# Side-chain substitutions in a minibinder against a bacterial DUF4326 protein

Target, a bacterial DUF4326 domain-containing protein: MPARLQRQRRKGWTAPDGAIYVGRGSRWGNHWVAWRDTDGECWWVSCGGCHHGPFADREEAHQQAADLYRTDLTTPGPHHTRLIDPVPTPADAWKHLRGRDLMCWCRPDLPCHADILLTIANDQHPAF

Starting binder, 86 residues: DELEDYKEFKEFLFRSLKEEVAEMTSKLSKELREKIYKKAKSYVEEFLESKKGNVKKFTPDIQEDYMPRIIVMIYLAIAEVKEELQ

Co-folded model of the target and the binder:
Amino acid sequence: MPARLQRQRRKGWTAPDGAIYVGRGSRWGNHWVAWRDTDGECWWVSCGGCHHGPFADREEAHQQAADLYRTDLTTPGPHHTRLIDPVPTPADAWKHLRGRDLMCWCRPDLPCHADILLTIANDQHPAF
Amino acid sequence: DELEDYKEFKEFLFRSLKEEVAEMTSKLSKELREKIYKKAKSYVEEFLESKKGNVKKFTPDIQEDYMPRIIVMIYLAIAEVKEELQ
Repeated sequence: MPARLQRQRRKGWTAPDGAIYVGRGSRWGNHWVAWRDTDGECWWVSCGGCHHGPFADREEAHQQAADLYRTDLTTPGPHHTRLIDPVPTPADAWKHLRGRDLMCWCRPDLPCHADILLTIANDQHPAF
Repeated sequence: DELEDYKEFKEFLFRSLKEEVAEMTSKLSKELREKIYKKAKSYVEEFLESKKGNVKKFTPDIQEDYMPRIIVMIYLAIAEVKEELQ
């Protein structure tokens, strides 16, 4: 079963063979950012000038960021964000990510867009 | 020392900004990457100015809490630079 992996910053760590990086900087990156407002003790999800929130905790914010990514991935454009790359489609995920472990920076215990990509890429035929 | 903590926090933010901009804009021309970096840097500078009176909040254990803020600032900078090209 393809898995979600956490990329590590430590010296000597290398990605497993065949894993695909889906974090920021790749075409698969999630432009919705979950972040903590330490002054207000709440969480937000943002992209450019667009903000969602407040959220009570980190997990809720990360879930919202993943949900927004799912919406962007599964909705035809135009998208409200100005991305470097076009938002990928479910067909892109199935074609390029099927059967592959997916790697990003997110903690394994938090919701992540990589979970969305795993599901879509390995589903046999979301309606296409 | 609070001053030393602020210096380390500032260094962390600008190093993180430089690294993240390089990764996120690697497909863009050098000119665009430099424009994006310059705008995002100004946002980081404004953020640092807003926190100037709260040095005790810059301990090493909270540095990771600010990484997503850096990324939001970079995405804002990307959007603004792309808008200027139109």

The binder's third helix lies across target strand residues Val33, Trp35 and Ser46 and reaches the loop around Ile84. Its first helix faces target Arg7, Arg9 and Arg24. All structures and outcomes here are predictions from a structural model, plausible but untested by experiment.

Substitutions are always in the binder, and each variant is compared with the parent sequence, the best design up to that point.

## 1. Positions 68, 72 and 82

Leucine goes in place of Pro68, phenylalanine in place of Val72 and isoleucine in place of Lys82. Pro68 rests on target Trp35, Val72 on target Val33, Trp35 and Ser46, and Lys82 on target Arg82, with a hydrogen bond to the neighboring Leu83 backbone.

Predicted binding is weaker, and no reliable pose emerges. Larger side chains may crowd the strands, but no single substitution can be blamed.

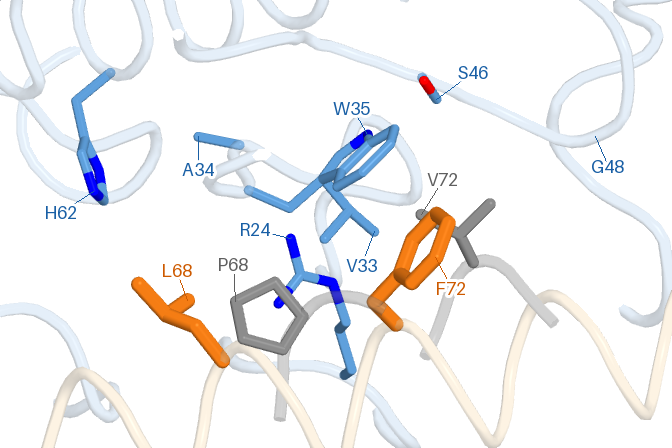
Phe72 and Leu68 near target Val33, Trp35 and Ser46, with old side chains gray, new ones orange and target residues blue. Each close-up shows one of several predicted models, with close polar atoms joined by dashes; only those that persist from model to model count as bonds in the text.

## 2. Positions 71 and 78

This variant has leucine in place of Ile71, which touches target Arg24 and Val33, and methionine in place of Ile78, which touches target Ile84.

The pair is computed to be favorable and is carried forward. Leu71 keeps the same partners, while Met78 shifts to target Leu83 and binder Glu83 loses its salt bridge to target Arg82. Both new residues suit a helix better than isoleucine, which may contribute.

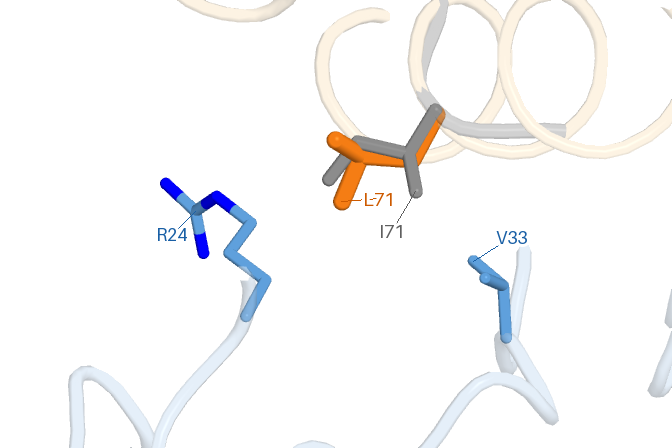
Leucine in place of Ile71, beside target Arg24 and Val33.

## 3. Positions 24 and 51

Leucine goes in place of Met24, which lies against target Arg24, and tyrosine in place of Lys51, which pairs with target Asp39.

The predicted loss is large, and the binder's placement becomes uncertain. Tyrosine cannot form the salt bridge and branched leucine may fit less well than methionine; either could be responsible.

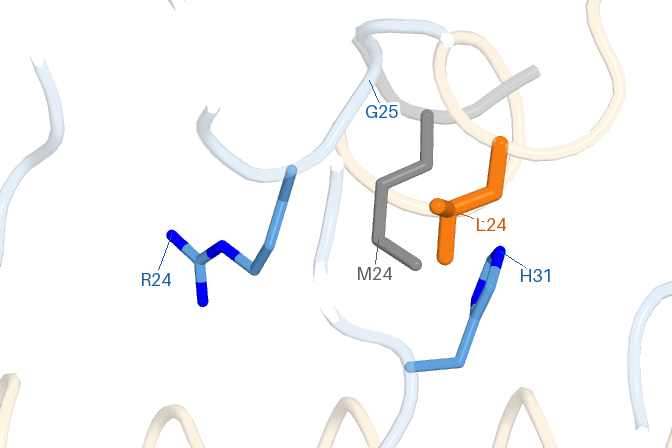
Leucine in place of Met24, near target Arg24, Gly25 and His31.

## 4. Position 23

Lysine in place of Glu23 reverses the charge of a residue salt-bridged to target Arg7.

Predicted binding is essentially unchanged, so the parent sequence stays. Lys23 finds no steady partner, and salt bridges to target Arg9, Arg58 and Arg107 also disappear. These pairs may contribute little, perhaps because water competes for them.

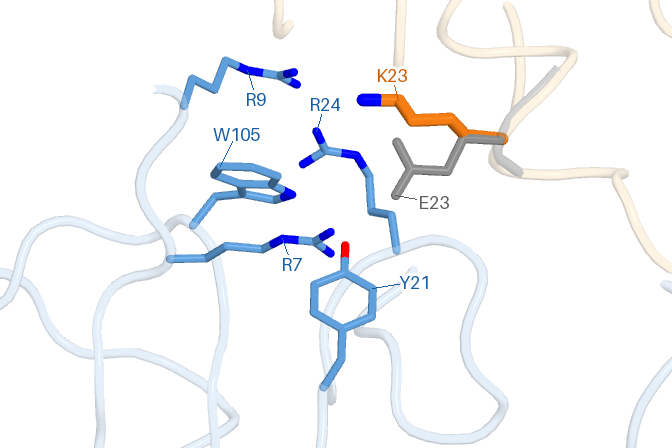
Lysine in place of Glu23, near target Arg7, Arg9 and Trp105.

## 5. Positions 72 and 82

Here asparagine goes in place of Val72, on target Val33, Trp35 and Ser46, and valine in place of Lys82, which contacts target Arg82 and Leu83.

The modelled interaction gets much weaker, with no dependable pose. A polar amide probably suits the nonpolar strand surface poorly, although the shorter residue at 82 could also matter.

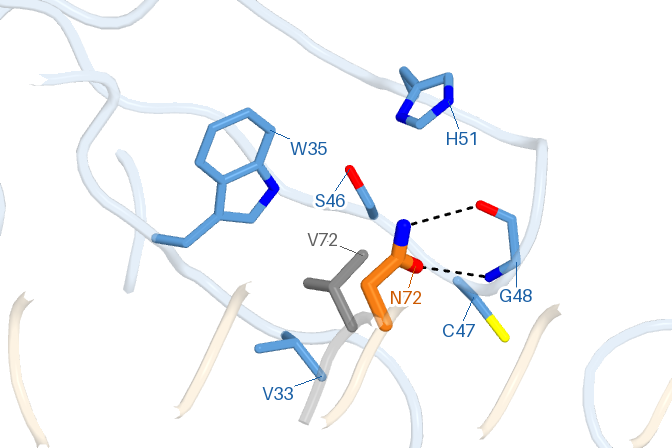
Asparagine in place of Val72, near target Val33, Trp35 and Ser46.

## 6. Position 69

The variant carries glutamate in place of Arg69, which lies on target Trp35, hydrogen-bonds to the target's Arg36 backbone and pairs with its Asp37.

This is computed to be strongly unfavorable, and the binder finds no clear placement. Glutamate likely repels target Asp37 and covers the tryptophan ring less well than arginine.

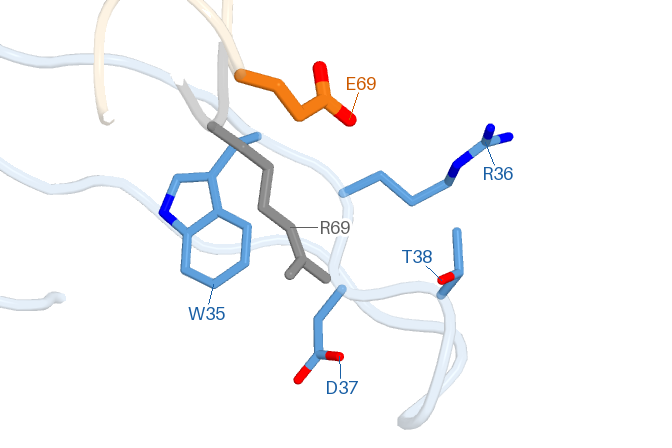
Glutamate in place of Arg69, near target Trp35, Arg36 and Asp37.

## 7. Position 72

Glycine in place of Val72 removes the side chain touching target Val33, Trp35 and Ser46.

Predicted binding is far weaker, and no trustworthy pose remains. This lone substitution shows that the position matters, probably because glycine leaves a gap over the strands and loosens the helix.

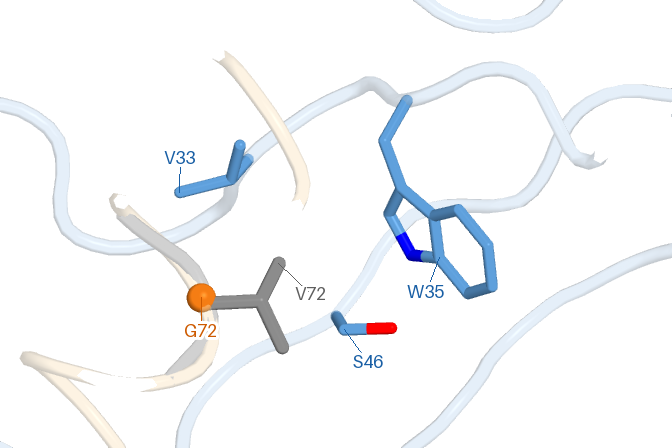
Glycine in place of Val72, overlaid on the parent's pose by target Val33, Trp35 and Ser46.

## 8. Position 68

Alanine goes in place of Pro68, which rests on target Trp35.

The result is a large predicted gain, and this becomes the parent sequence. Ala68 still touches the tryptophan; binder Lys51 gains a hydrogen bond to target Thr38, while binder Arg69 loses its bond to the target backbone. Alanine supplies the backbone NH that proline lacks, so it may regularize the helix while staying small.

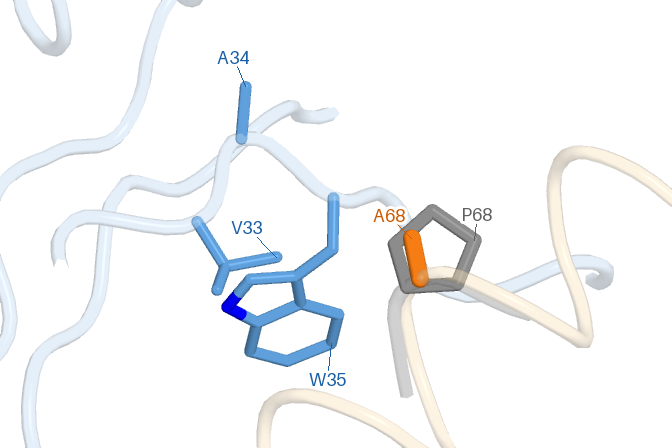
Alanine in place of Pro68, beside target Val33, Ala34 and Trp35.

## 9. Positions 20 and 72

This variant has glutamine in place of Glu20, now salt-bridged to target Arg24, and isoleucine in place of Val72, on target Val33, Trp35 and Ser46.

The modelled interaction weakens sharply and the pose is unresolved. Both substitutions look conservative, but one removes a charge and the other adds bulk at a possibly tight spot. Their effects cannot be separated.

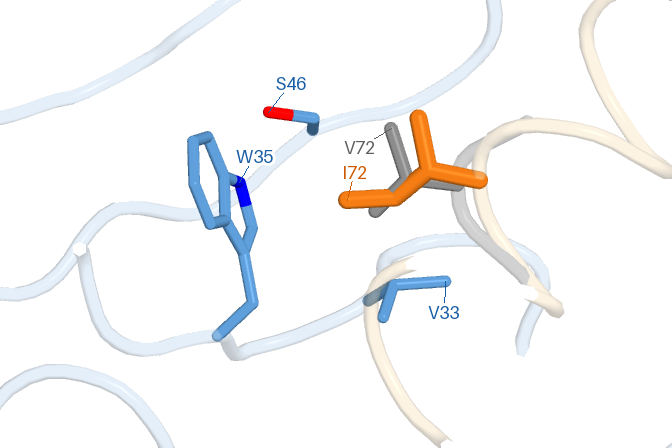
Isoleucine in place of Val72, near target Val33, Trp35 and Ser46.

## 10. Position 75

Valine goes in place of Tyr75, whose ring lies on target His31 and Val33.

A large predicted loss follows. Val75 touches target His31 and Cys47 but no longer Val33, and polar links to target Arg24, Thr38 and Asp85 vanish. The broad ring probably helps seat the whole binder.

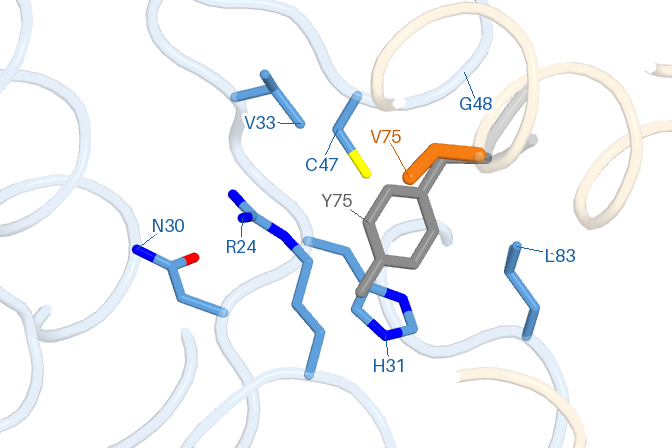
Valine in place of Tyr75, near target His31, Val33 and Cys47.

## 11. Positions 20, 68 and 78

The substitutions are lysine in place of Glu20, leucine in place of Ala68 and aspartate in place of Met78. The old residues contact target Arg24, Trp35 and Leu83, respectively.

Together they are computed to be very unfavorable, leaving no credible pose. Charge repulsion at 20, crowding at 68 and a charge against leucine at 78 are all plausible causes.

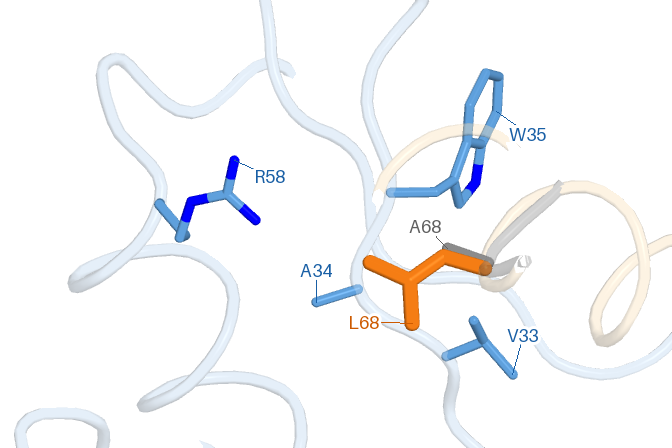
Leucine in place of Ala68, overlaid on the parent's pose near target Val33 and Trp35.

## 12. Position 61

Glutamate in place of Asp61 lengthens a side chain that has no steady target contact.

There is no appreciable predicted change, and the parent sequence is kept. Glu61 does reach target Arg36 and Arg58, but the cost of immobilizing and dehydrating it may offset these salt bridges.

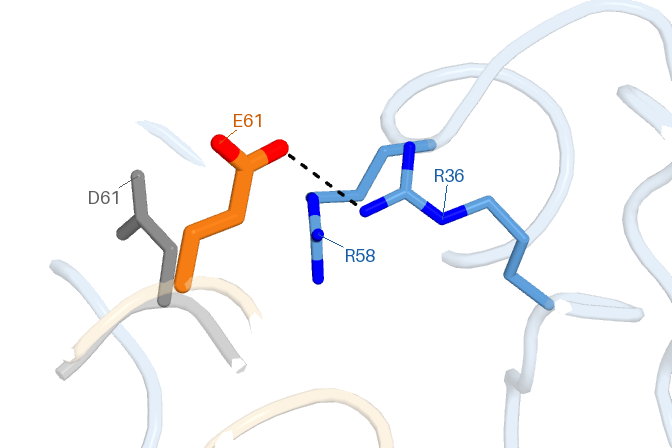
Glutamate in place of Asp61, near target Arg36 and Arg58.

## 13. Positions 27, 36 and 67

Arginine goes in place of Lys27, valine in place of Ile36 and arginine in place of Met67. Lys27 pairs with target Asp85, Ile36 grazes target Leu83, and Met67 brushes target Arg9 and Arg24.

Predicted binding is stronger, and all three are carried forward. Binder Arg27 keeps the salt bridge, bonds to the target's Gly25 backbone and lies against target Arg27. Val36 remains marginal, and Arg67 touches target Arg9 despite their like charges. Binder Glu23 also gains target Arg24 and Trp105. The richer contacts at 27 are a possible cause, though untested alone.

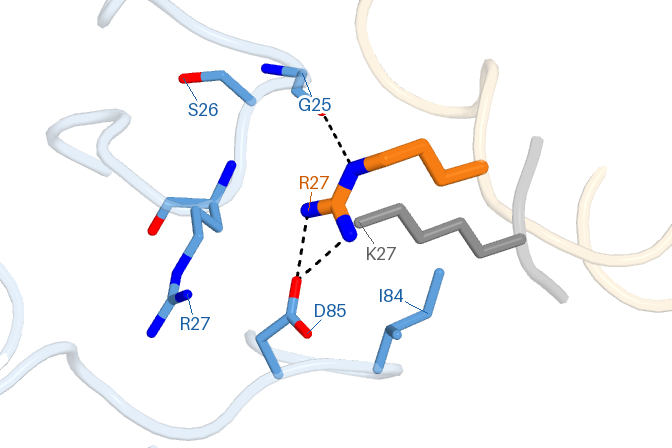
Arginine in place of Lys27, near target Gly25, Arg27 and Asp85.

## 14. Position 24

The variant has arginine in place of Met24, which rests against target Arg24.

The modelled interaction gets far weaker. The new arginine sits against the target's, and binder Glu20 loses its salt bridges to target Arg9 and Arg24. Like charges at this spot probably disturb the surrounding pairs.

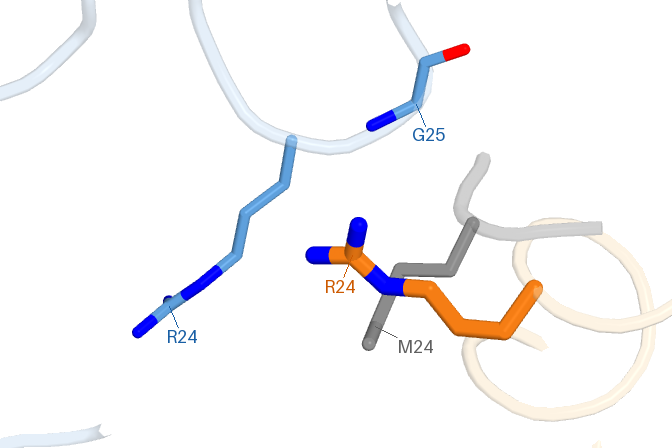
Arginine in place of Met24, beside target Arg24 and Gly25.

## 15. Positions 27, 67 and 71

Leucine goes in place of Arg27, glycine in place of Arg67 and asparagine in place of Leu71. The first contacts target Gly25, Arg27 and Asp85, the second target Arg9, and the third target Arg24 and Val33.

The combination brings a large predicted loss. Leu27 touches target Ser26 and Ile84 without the old polar bonds, Gly67 has no steady contact, and Asn71 keeps only target Val33. Binder Glu20 and Glu23 also release target Arg24, so the cost may be shared.

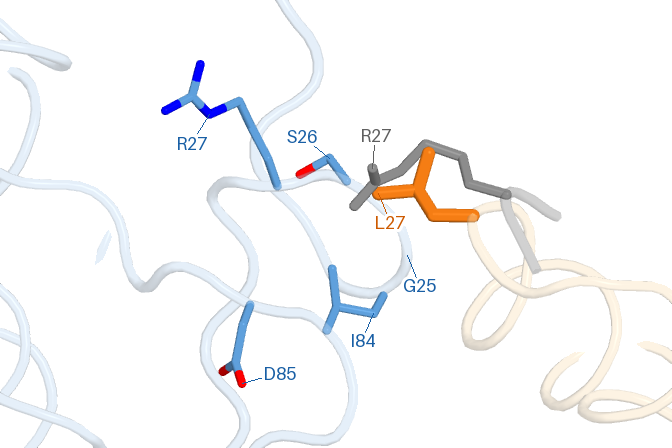
Leucine in place of Arg27, near target Ser26, Ile84 and Asp85.

## 16. Positions 19, 65 and 68

This variant carries tyrosine in place of Glu19, glutamine in place of Asp65 and proline in place of Ala68. Glu19 has no steady partner, Asp65 touches target Arg36 and pairs with target Arg58, and Ala68 rests on target Trp35.

Predicted binding is much weaker. Tyr19 gains a hydrogen bond to target Arg9, but Gln65 loses the salt bridge. Pro68 still touches the tryptophan, yet reverses the gain-producing substitution of variant 8 and likely accounts for some of the loss.

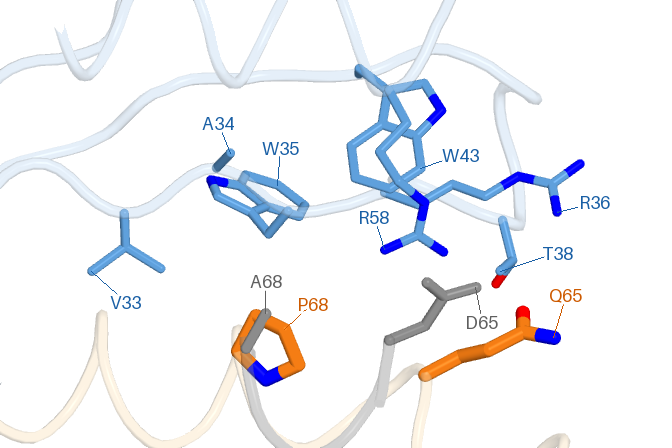
Gln65 and Pro68 near target Trp35, Arg36 and Arg58.

## 17. Position 46

Alanine goes in place of Glu46, a second-helix residue without steady target contact.

The substitution is computed to be about neutral and is not kept. Ala46 makes no contact either, consistent with a position outside the interface.

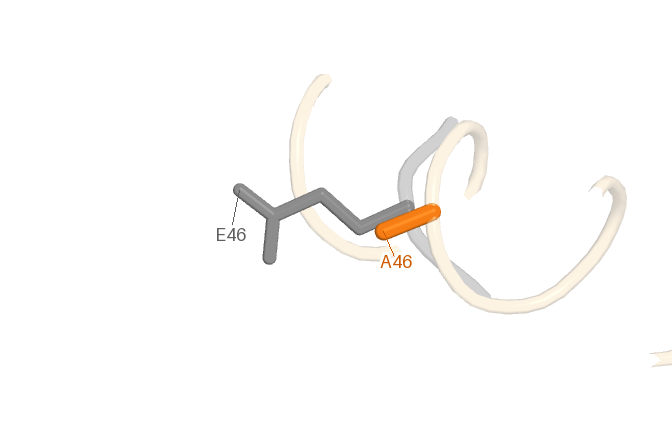
Alanine in place of Glu46, with no target residue close enough to draw.

## 18. Positions 23 and 75

Valine goes in place of Glu23, which contacts target Arg7, Arg24 and Trp105, and phenylalanine in place of Tyr75, which contacts target His31, Val33 and Thr81.

The modelled interaction gets weaker. Val23 merely rests against target Arg24, and Phe75 loses target Thr81. The missing hydroxyl may matter, as may Glu23, which has more partners now than when variant 4 replaced it without effect.

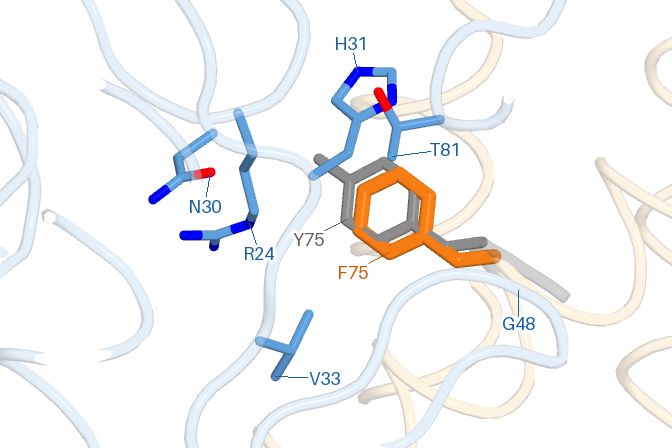
Phenylalanine in place of Tyr75, near target His31, Val33 and Thr81.

## 19. Positions 56 and 81

The substitutions are serine in place of Lys56, which bonds to the target's Thr38 backbone, and glutamate in place of Val81, which touches target Leu83.

The outcome is a predicted loss. Neither new residue holds a steady contact, and the first helix's contacts rearrange. Serine is probably too short and glutamate too polar, though neither is tested alone.

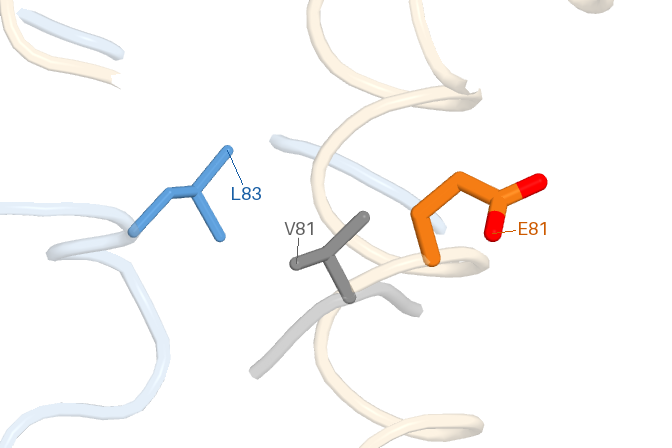
Glutamate in place of Val81, near target Leu83.

## The final design and what the target favors

Variant 13 is the best overall, with much stronger predicted binding than the start. It carries Arg27, Val36, Arg67, Ala68, Leu71 and Met78, and its modelled interface is well defined.

Final sequence: DELEDYKEFKEFLFRSLKEEVAEMTSRLSKELREKVYKKAKSYVEEFLESKKGNVKKFTPDIQEDYRARILVMIYLAMAEVKEELQ

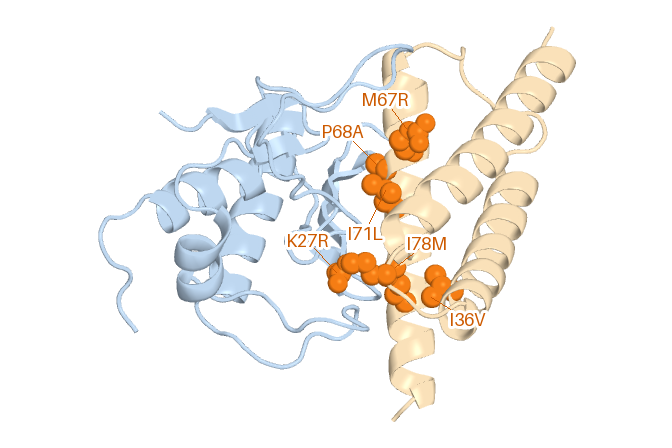
The final complex, with the target pale blue, the binder pale orange and side chains that differ from the start as orange spheres.

The predictions favor a third helix fitted closely to target His31, Val33 and Trp35. The clearest evidence supports small alanine at binder position 68, arginine at 69, valine at 72 and a tyrosine ring at 75. Every variant that replaces Val72 fares worse, though only glycine is tested alone.

Around this core, they favor neutral Met24 against target Arg24, with acidic Glu20 nearby. Evidence from combined substitutions also supports Leu71 on target Val33, nonpolar Met78 and Val81 on target Leu83, and Arg27 toward target Asp85.

They disfavor proline and probably bulk at 68, negative charge at 69, glycine at 72, a small side chain at 75 and positive charge at 24. Adding peripheral salt bridges, as at 61, brings no predicted benefit by itself.